# Mutating a minibinder against a DUF4123 protein

The target is a DUF4123 domain-containing protein from Alphaproteobacteria.

Target sequence: MSVSEAWIGDCHLKEIDGQRECRCQVAVWADGFDVFHARLMEHLEAQGLNLLWVEEGLSASHYLRRHRDQQSQIGVLARAVHGGHPVELGPVNFQNVGIGPEAEQNYLAYDDIADPSPLDDQFGVWPVKNVPDMLLDPLFGQLEPENSEIAQDGDVSRGPVMRTYAIIDAAKLQSGFDEIAECGLPCRCLFKGQAAQDLKDVAPYLLELDPSADMTRRLLTYNPKLPESMTTAHLWHKEPGIYIRSCIGFEDIWRHFRKFVRIQDESGKWFYFRFWEPSVLSQLPDILAPENGKLFFARDLTFVVLTANPNAGRIIRRV

Starting binder sequence: MALTKEEIMAEFATYIPDNGKLSPEQIKQLKRTSMPSKVTEEQLHAVRKEFLRKITFDDDDDD

Folding the sequences together gives this model.
């Protein structure tokens, strides 16, 4: 049975009906973090503020052991709360809208793909398609060579060949790695060492796609007459991965994405960064710091994001 | 429901224990499909200002 006491937190907030973000320290009369959080959310909502997250939500004594220089101000907050007055906010510090550096960091361009619907069972269609018509150019289109040299020399000067890669999440496949290994396309796991072995059926794999390959048709097919788990026949609805267009060869693409598989936080903890999930990739421009975003979204890469939502196809490239 | 940094982080990253062996819950995160998310766009936006600016990408070692 817990005893209520003052809890202190550093809160990140946003105006409910505005765009301003703000921060404040708070005190809450609580017997644990769950009560701290629930009471805080209720109080802030009544004040027109939305709680984004709390840093260092700790009992006041624990908080002060970490922040010994704040004893006076934390003491004032902590003494203000009790059962009859359970929440007290410190000064609210609104952050200025970042116009300069963030505006200069529009380093990405976007194009929407109109009606990127998957192939279906194609009953009565002959010949069957491997790629939906609206995806032919985004996924397999080629660059035009520059005109002037073609006509004069009699030789065709061709631009670089644009390749198509996919990073496919084996966890979305009924038979895991085996479906990738048997697909007949160049493929390589983005995990290395023991992790590649232990996690082979939940790991991301780089593939180089071919518009005539069966795997390409499976990735881009949703047949509602078949079981959703029959991934040997259709994969679109599983959101199986992300697509990349580039003139860069397979090994260099593999080396590029290897750099982002694991991330380390300030405390030294490691995480698998699941950028190969389409819902994660689509959010990365908003959540990565611009310097990291520029590393991930390299100039020679174009990203094609397809989800199960037929209205959400998007192309992301460097400006 | 508690909204900690770790809960927001789970939307795009899976913690790797020191021994490298993932728990069943961590394997479940790797198996995620399009499950409903409790994390809002506002929370994800705010995370980039406080959390993802401070991450380090992995060195290209062969371990």

All structures and outcomes described here are computed predictions, and none has been measured in an experiment.

## 1. A13W

The starting binder is our first template, the design on which mutations are made. Its strand residue A13 rests against target F271 and makes a backbone hydrogen bond to target R274. With A13W, the variant ties with the template by the score.

Tryptophan finds no partner beyond F271, and binder positions 10, 12 and 13 lose their backbone bonds to R274. Gains elsewhere may offset this. Alanine stays.

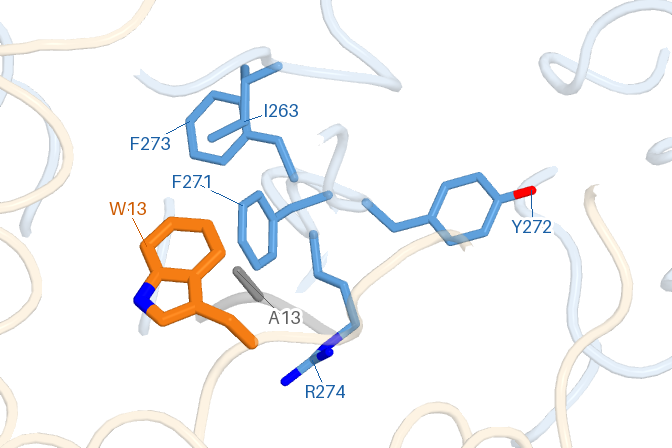
A13W beside target I263, F271, Y272, F273 and R274, with the old side chain gray, the new one orange and target residues blue. Each close-up shows one of several predicted models, with close polar atoms joined by dashes; the text goes by what most predictions agree on, which may be fewer bonds.

## 2. R53E

Binder R53, in the third helix, only grazes target A289. R53E reverses its charge. This variant is superior by the score and becomes the template.

Glutamate remains peripheral, brushing target I287 and A289. In the binder's acidic tail, D58 replaces D62 as the salt-bridge partner of target K192, and D63 pairs with target R258. The benefit may be indirect, since the contacts at position 53 do not explain it.

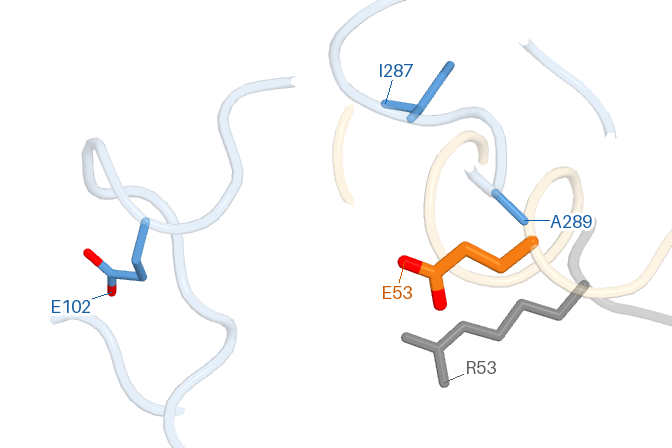
R53E with target E102, I287 and A289.

## 3. A13V and V47A

A13V enlarges the strand residue lying on target F271, while V47A trims a helix residue lying on target W53. The pair proves superior by the score, and both mutations are carried forward.

Binder V13 now reaches target F273 as well as F271, and A47 still meets target W53. Valine's branched side chain suits a strand and plausibly fits this aromatic patch, but neither mutation is tested alone, so the credit cannot be assigned.

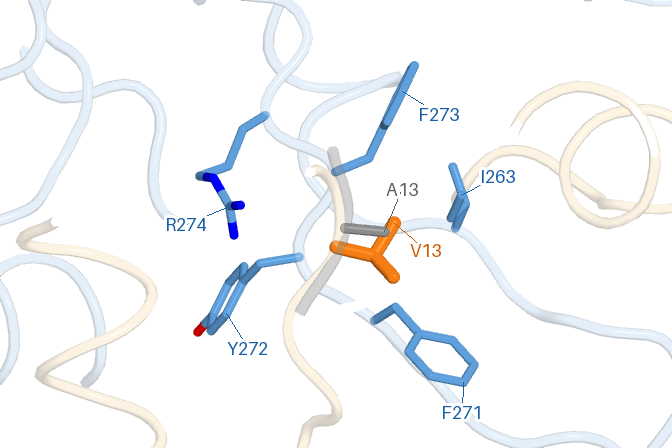
A13V with target I263, F271, Y272, F273 and R274.

## 4. I16D and F51I

Binder I16 nestles among target R262, W270, F271 and Y272, with a backbone hydrogen bond to W270. Binder F51 covers target I263, D265 and F271. Combining I16D with F51I gives a variant that is inferior by the score, so the template stands.

D16 holds no lasting contact, and I51 retains only F271. Both mutations remove nonpolar packing, and either could account for the decline.

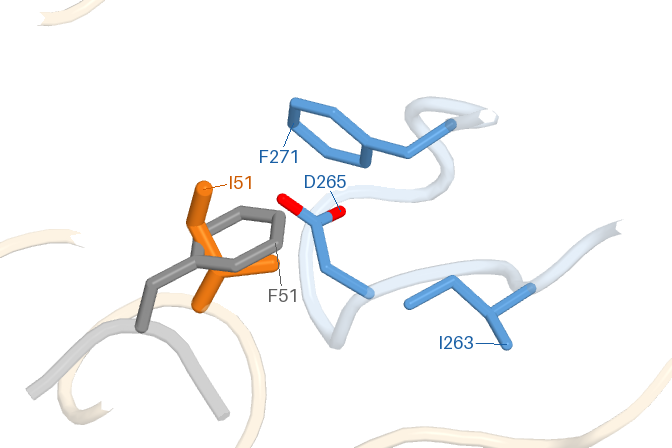
F51I with target I263, D265 and F271.

## 5. T14L

T14L changes a strand residue that pairs its backbone with target Y272 and hydrogen-bonds to target R274. By the score, leucine is inferior, and it is dropped.

L14 keeps the pairing and packs against Y272, but it has no hydroxyl to offer R274. Binder A10 also loses its backbone bond to that arginine. The cost may come from this wider disturbance around R274 more than from the hydroxyl alone.

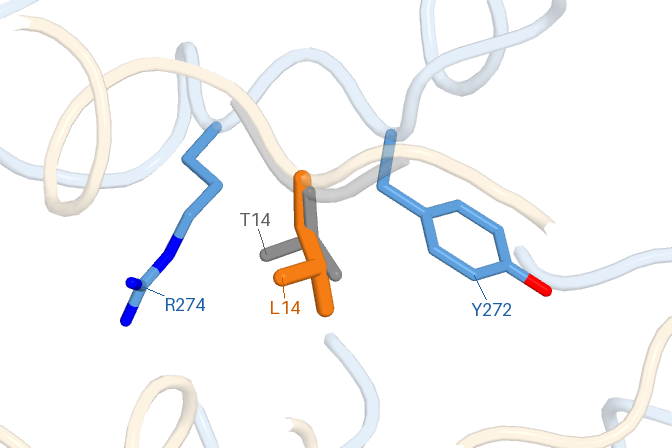
T14L beside target Y272 and R274.

## 6. E53K

Binder E53 has only glancing contact with target V97, I287 and A289. E53K restores a positive charge there. The score is essentially unchanged, and the template keeps glutamate.

Lysine merely skims A289. Since opposite charges fare alike, charge alone is an unlikely explanation for the earlier gain from R53E.

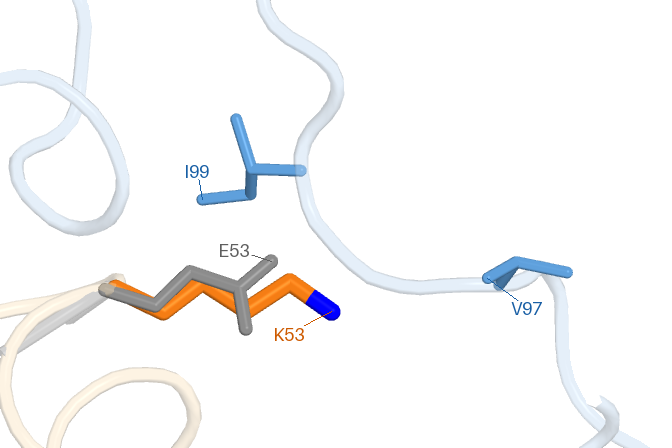
E53K with target V97 and I99.

## 7. F12Y and A47M

F12Y adds a hydroxyl to a first-helix residue whose backbone bonds to target R274, and A47M lengthens the side chain facing target W53. Together they are far inferior by the score, and neither is kept.

Y12 gains packing with target V280, Q283 and I287 and a hydrogen bond to Q283, while M47 stays on W53. Binder R48, however, loses V280. Crowding at either site is possible, though the contacts do not settle the cause.

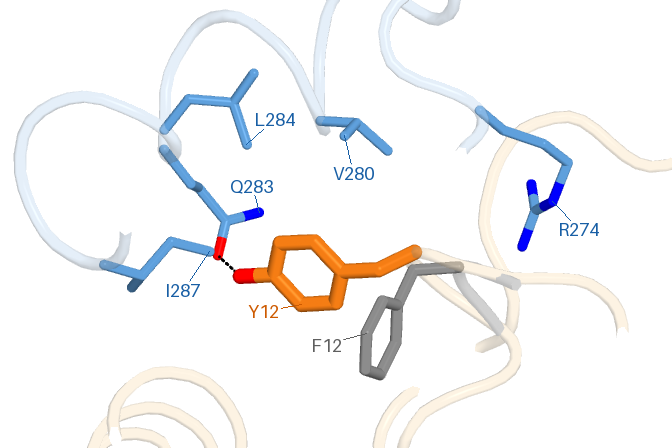
F12Y with target R274, V280, Q283, L284 and I287.

## 8. I16G

I16G removes the binder side chain that lies among target R262, W270, F271 and Y272. The result is far inferior by the score, so isoleucine stays.

Glycine preserves the backbone bond to W270 but none of the packing, and binder A10 and E11 lose their bonds to target R274. This single mutation suggests that isoleucine anchors the end of the strand. Glycine's flexibility may add to the cost.

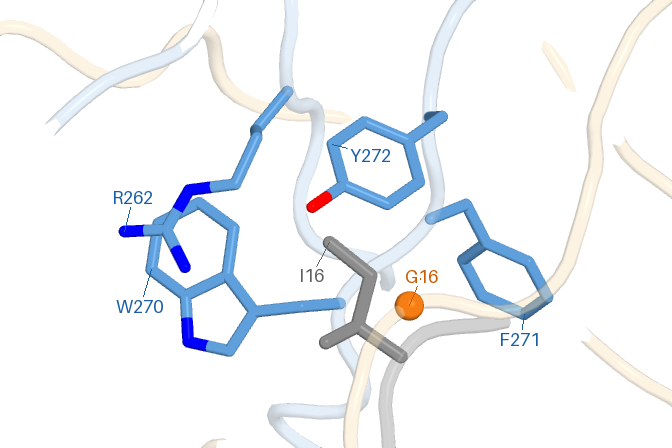
I16G with target R262, W270, F271 and Y272.

## 9. D58Q

In the binder's tail, D58 forms salt bridges with target K192 and R262, bonds to the backbone of target K259, and leans on R262 and W270. D58Q makes it neutral and longer. This variant is inferior by the score and is set aside.

Glutamine retains only the contact with target W270. This basic patch probably needs a carboxylate to hold the tail in place.

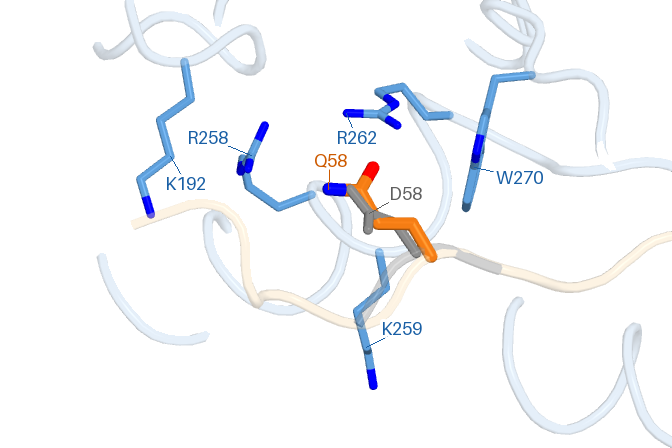
D58Q with target K192, R258, K259, R262 and W270.

## 10. I16F and D63E

I16F puts a ring into the site formed by target R262, W270, F271 and Y272. D63E lengthens the binder's last residue, which has no stable partner. The variant comes out far inferior by the score and is discarded.

F16 loses F271 but keeps the other contacts, while E63 just brushes target R258. A poor fit of the rigid ring seems the likelier cause, although D63E cannot be excluded.

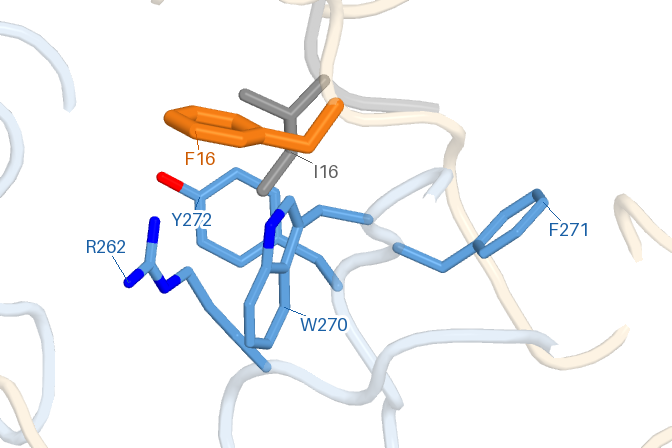
I16F with target R262, W270, F271 and Y272.

## 11. N19D

N19D adds a negative charge at a binder loop position with no persistent target contact. Variant and template are comparable by the score, and asparagine remains.

Aspartate finds no partner either, which probably explains why the change matters so little.

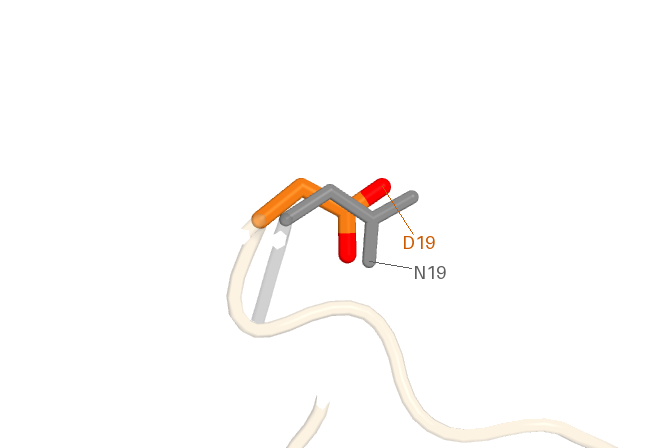
N19D, with no target residue near enough to be drawn.

## 12. L30V

Binder L30, in the second helix, sits against target V202 and R274. Shortening it with L30V leaves the score about level, and the template is retained.

Valine keeps both partners, adds target A171 and makes a backbone bond to target K172. Meanwhile binder L22 loses target Y272, so gains and losses may cancel.

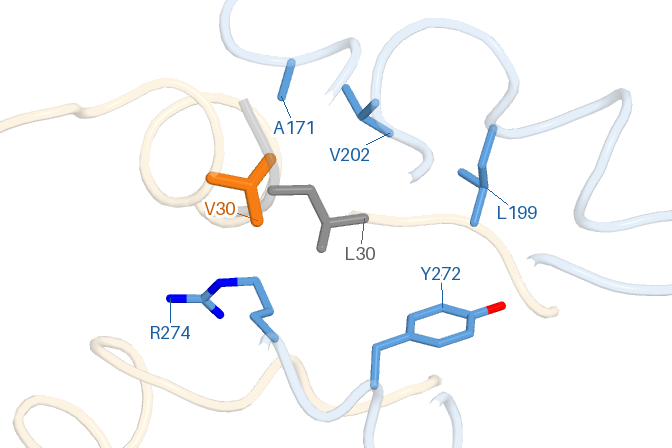
L30V with target A171, L199, V202, Y272 and R274.

## 13. R48M

Binder R48, in the third helix, lies across target V280 and I287 and hydrogen-bonds to target Q283. R48M yields a variant that is superior by the score, and it becomes the new template.

Methionine gives up the hydrogen bond but touches target L284 along with V280 and I287. Binder F12 also gains contact with V280. A flexible, uncharged chain probably suits this hydrophobic helix face because it fills the space without the cost of burying a charge.

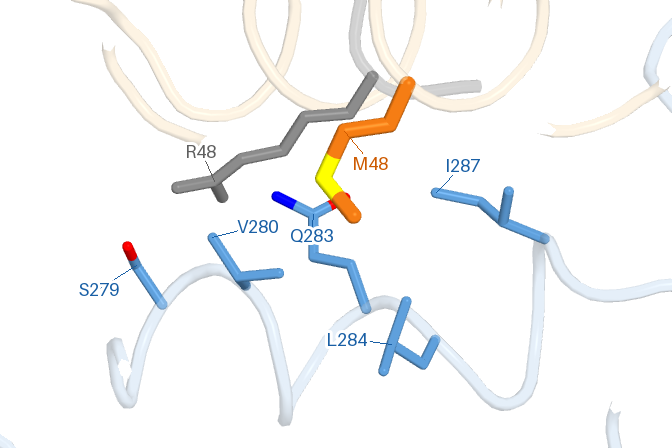
R48M with target S279, V280, Q283, L284 and I287.

## 14. D59F and D63A

D59F and D63A remove two charges from the binder's tail, where D59 scarcely reaches target K259 and D63 has no regular partner. The pair is neither superior nor inferior by the score and is not adopted.

F59 packs against target K259 and L295, while A63 makes only faint contacts. Binder D58 loses its salt bridge to target K192, which may offset the added packing.

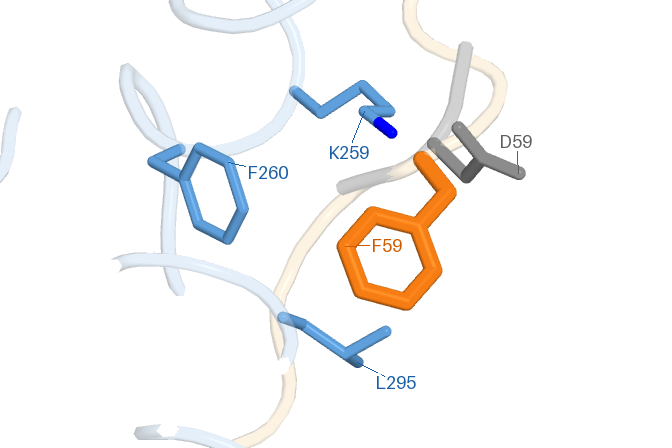
D59F with target K259, F260 and L295.

## 15. F12H

Binder F12 now touches target V280 besides bonding to the backbone of target R274. F12H substitutes a smaller, more polar ring. By the score the two are on a par, so phenylalanine stays.

Histidine preserves both interactions, suggesting that this position does not require a strongly hydrophobic ring.

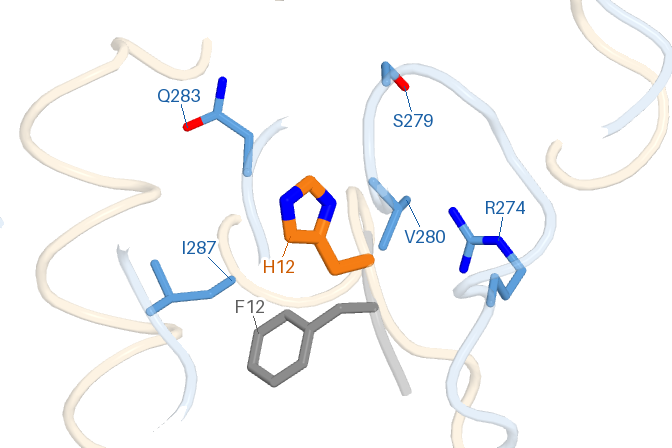
F12H with target R274, S279, V280, Q283 and I287.

## 16. T14M and H45T

T14M replaces the threonine bonded to target Y272 and R274, and H45T replaces a histidine resting on target Q283 and I287. The score hardly moves, and the template is unchanged.

M14 keeps only the backbone pairing with Y272, while T45 trades its packing for a hydrogen bond to Q283. Either the hydroxyl at position 14 is dispensable and leucine's shape was the earlier problem, or H45T compensates for its loss.

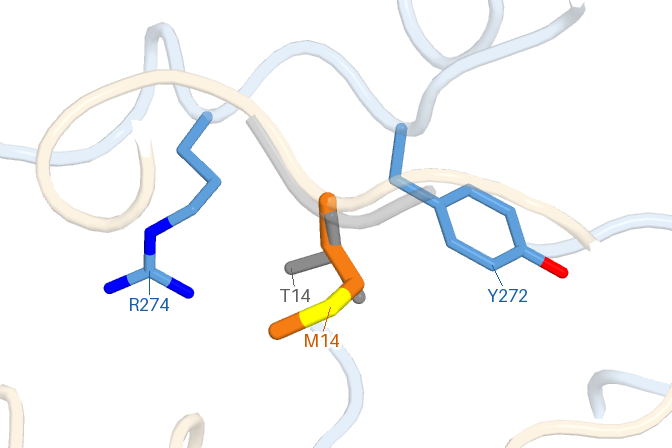
T14M beside target Y272 and R274.

## 17. A2S and M48F

Binder A2 touches target F33 and H37, and binder M48 fits against target V280, L284 and I287. The variant carrying A2S and M48F is far inferior by the score and is rejected.

S2 keeps its partners and adds a hydrogen bond to H37, whereas F48 is left barely reaching I287. The likely inference is that a stiff ring cannot settle where methionine does, though the two mutations are not separated.

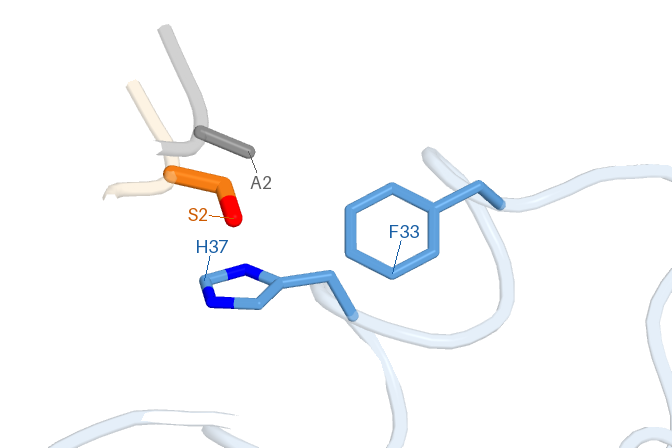
A2S beside target F33 and H37.

## The final design and what the target wants

The best design is variant 13, which carries A13V, V47A, R48M and R53E. It is far superior to the starting binder by the score, and its interface is predicted with confidence.

Final binder sequence: MALTKEEIMAEFVTYIPDNGKLSPEQIKQLKRTSMPSKVTEEQLHAAMKEFLEKITFDDDDDD

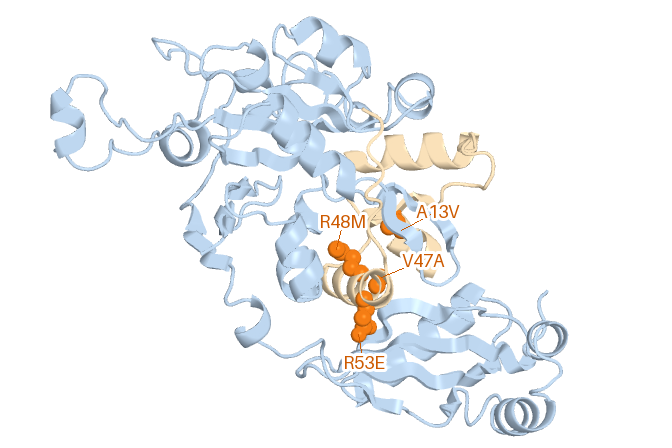
The final complex, with the target pale blue, the binder pale orange and side chains that differ from the start as orange spheres.

The predictions favor a binder segment, positions 12 to 16, whose backbone pairs with target W270, Y272 and R274. Isoleucine at 16 is its clearest side-chain requirement: glycine is very costly, and variants containing aspartate or phenylalanine also fall behind. Threonine is preferred to leucine at 14. Valine at 13, facing target F271 and F273, is favored jointly with alanine at 47, facing target W53.

Elsewhere, the predictions favor flexible, nonpolar methionine at binder position 48, against target V280, L284 and I287, and aspartate at 58, between target K192 and R262. Binder F51 and F57 add aromatic packing around target I263, though neither is tested alone. At the edge, position 53 does better with glutamate than arginine, for unclear reasons.

The changes to avoid, according to these models, are stripping the side chain from binder position 16, neutralizing 58, and probably placing rigid rings at 16 or 48. The combination of Y12 and M47 is also strongly disfavored despite its new contacts, so touching more of the target does not by itself improve predicted binding.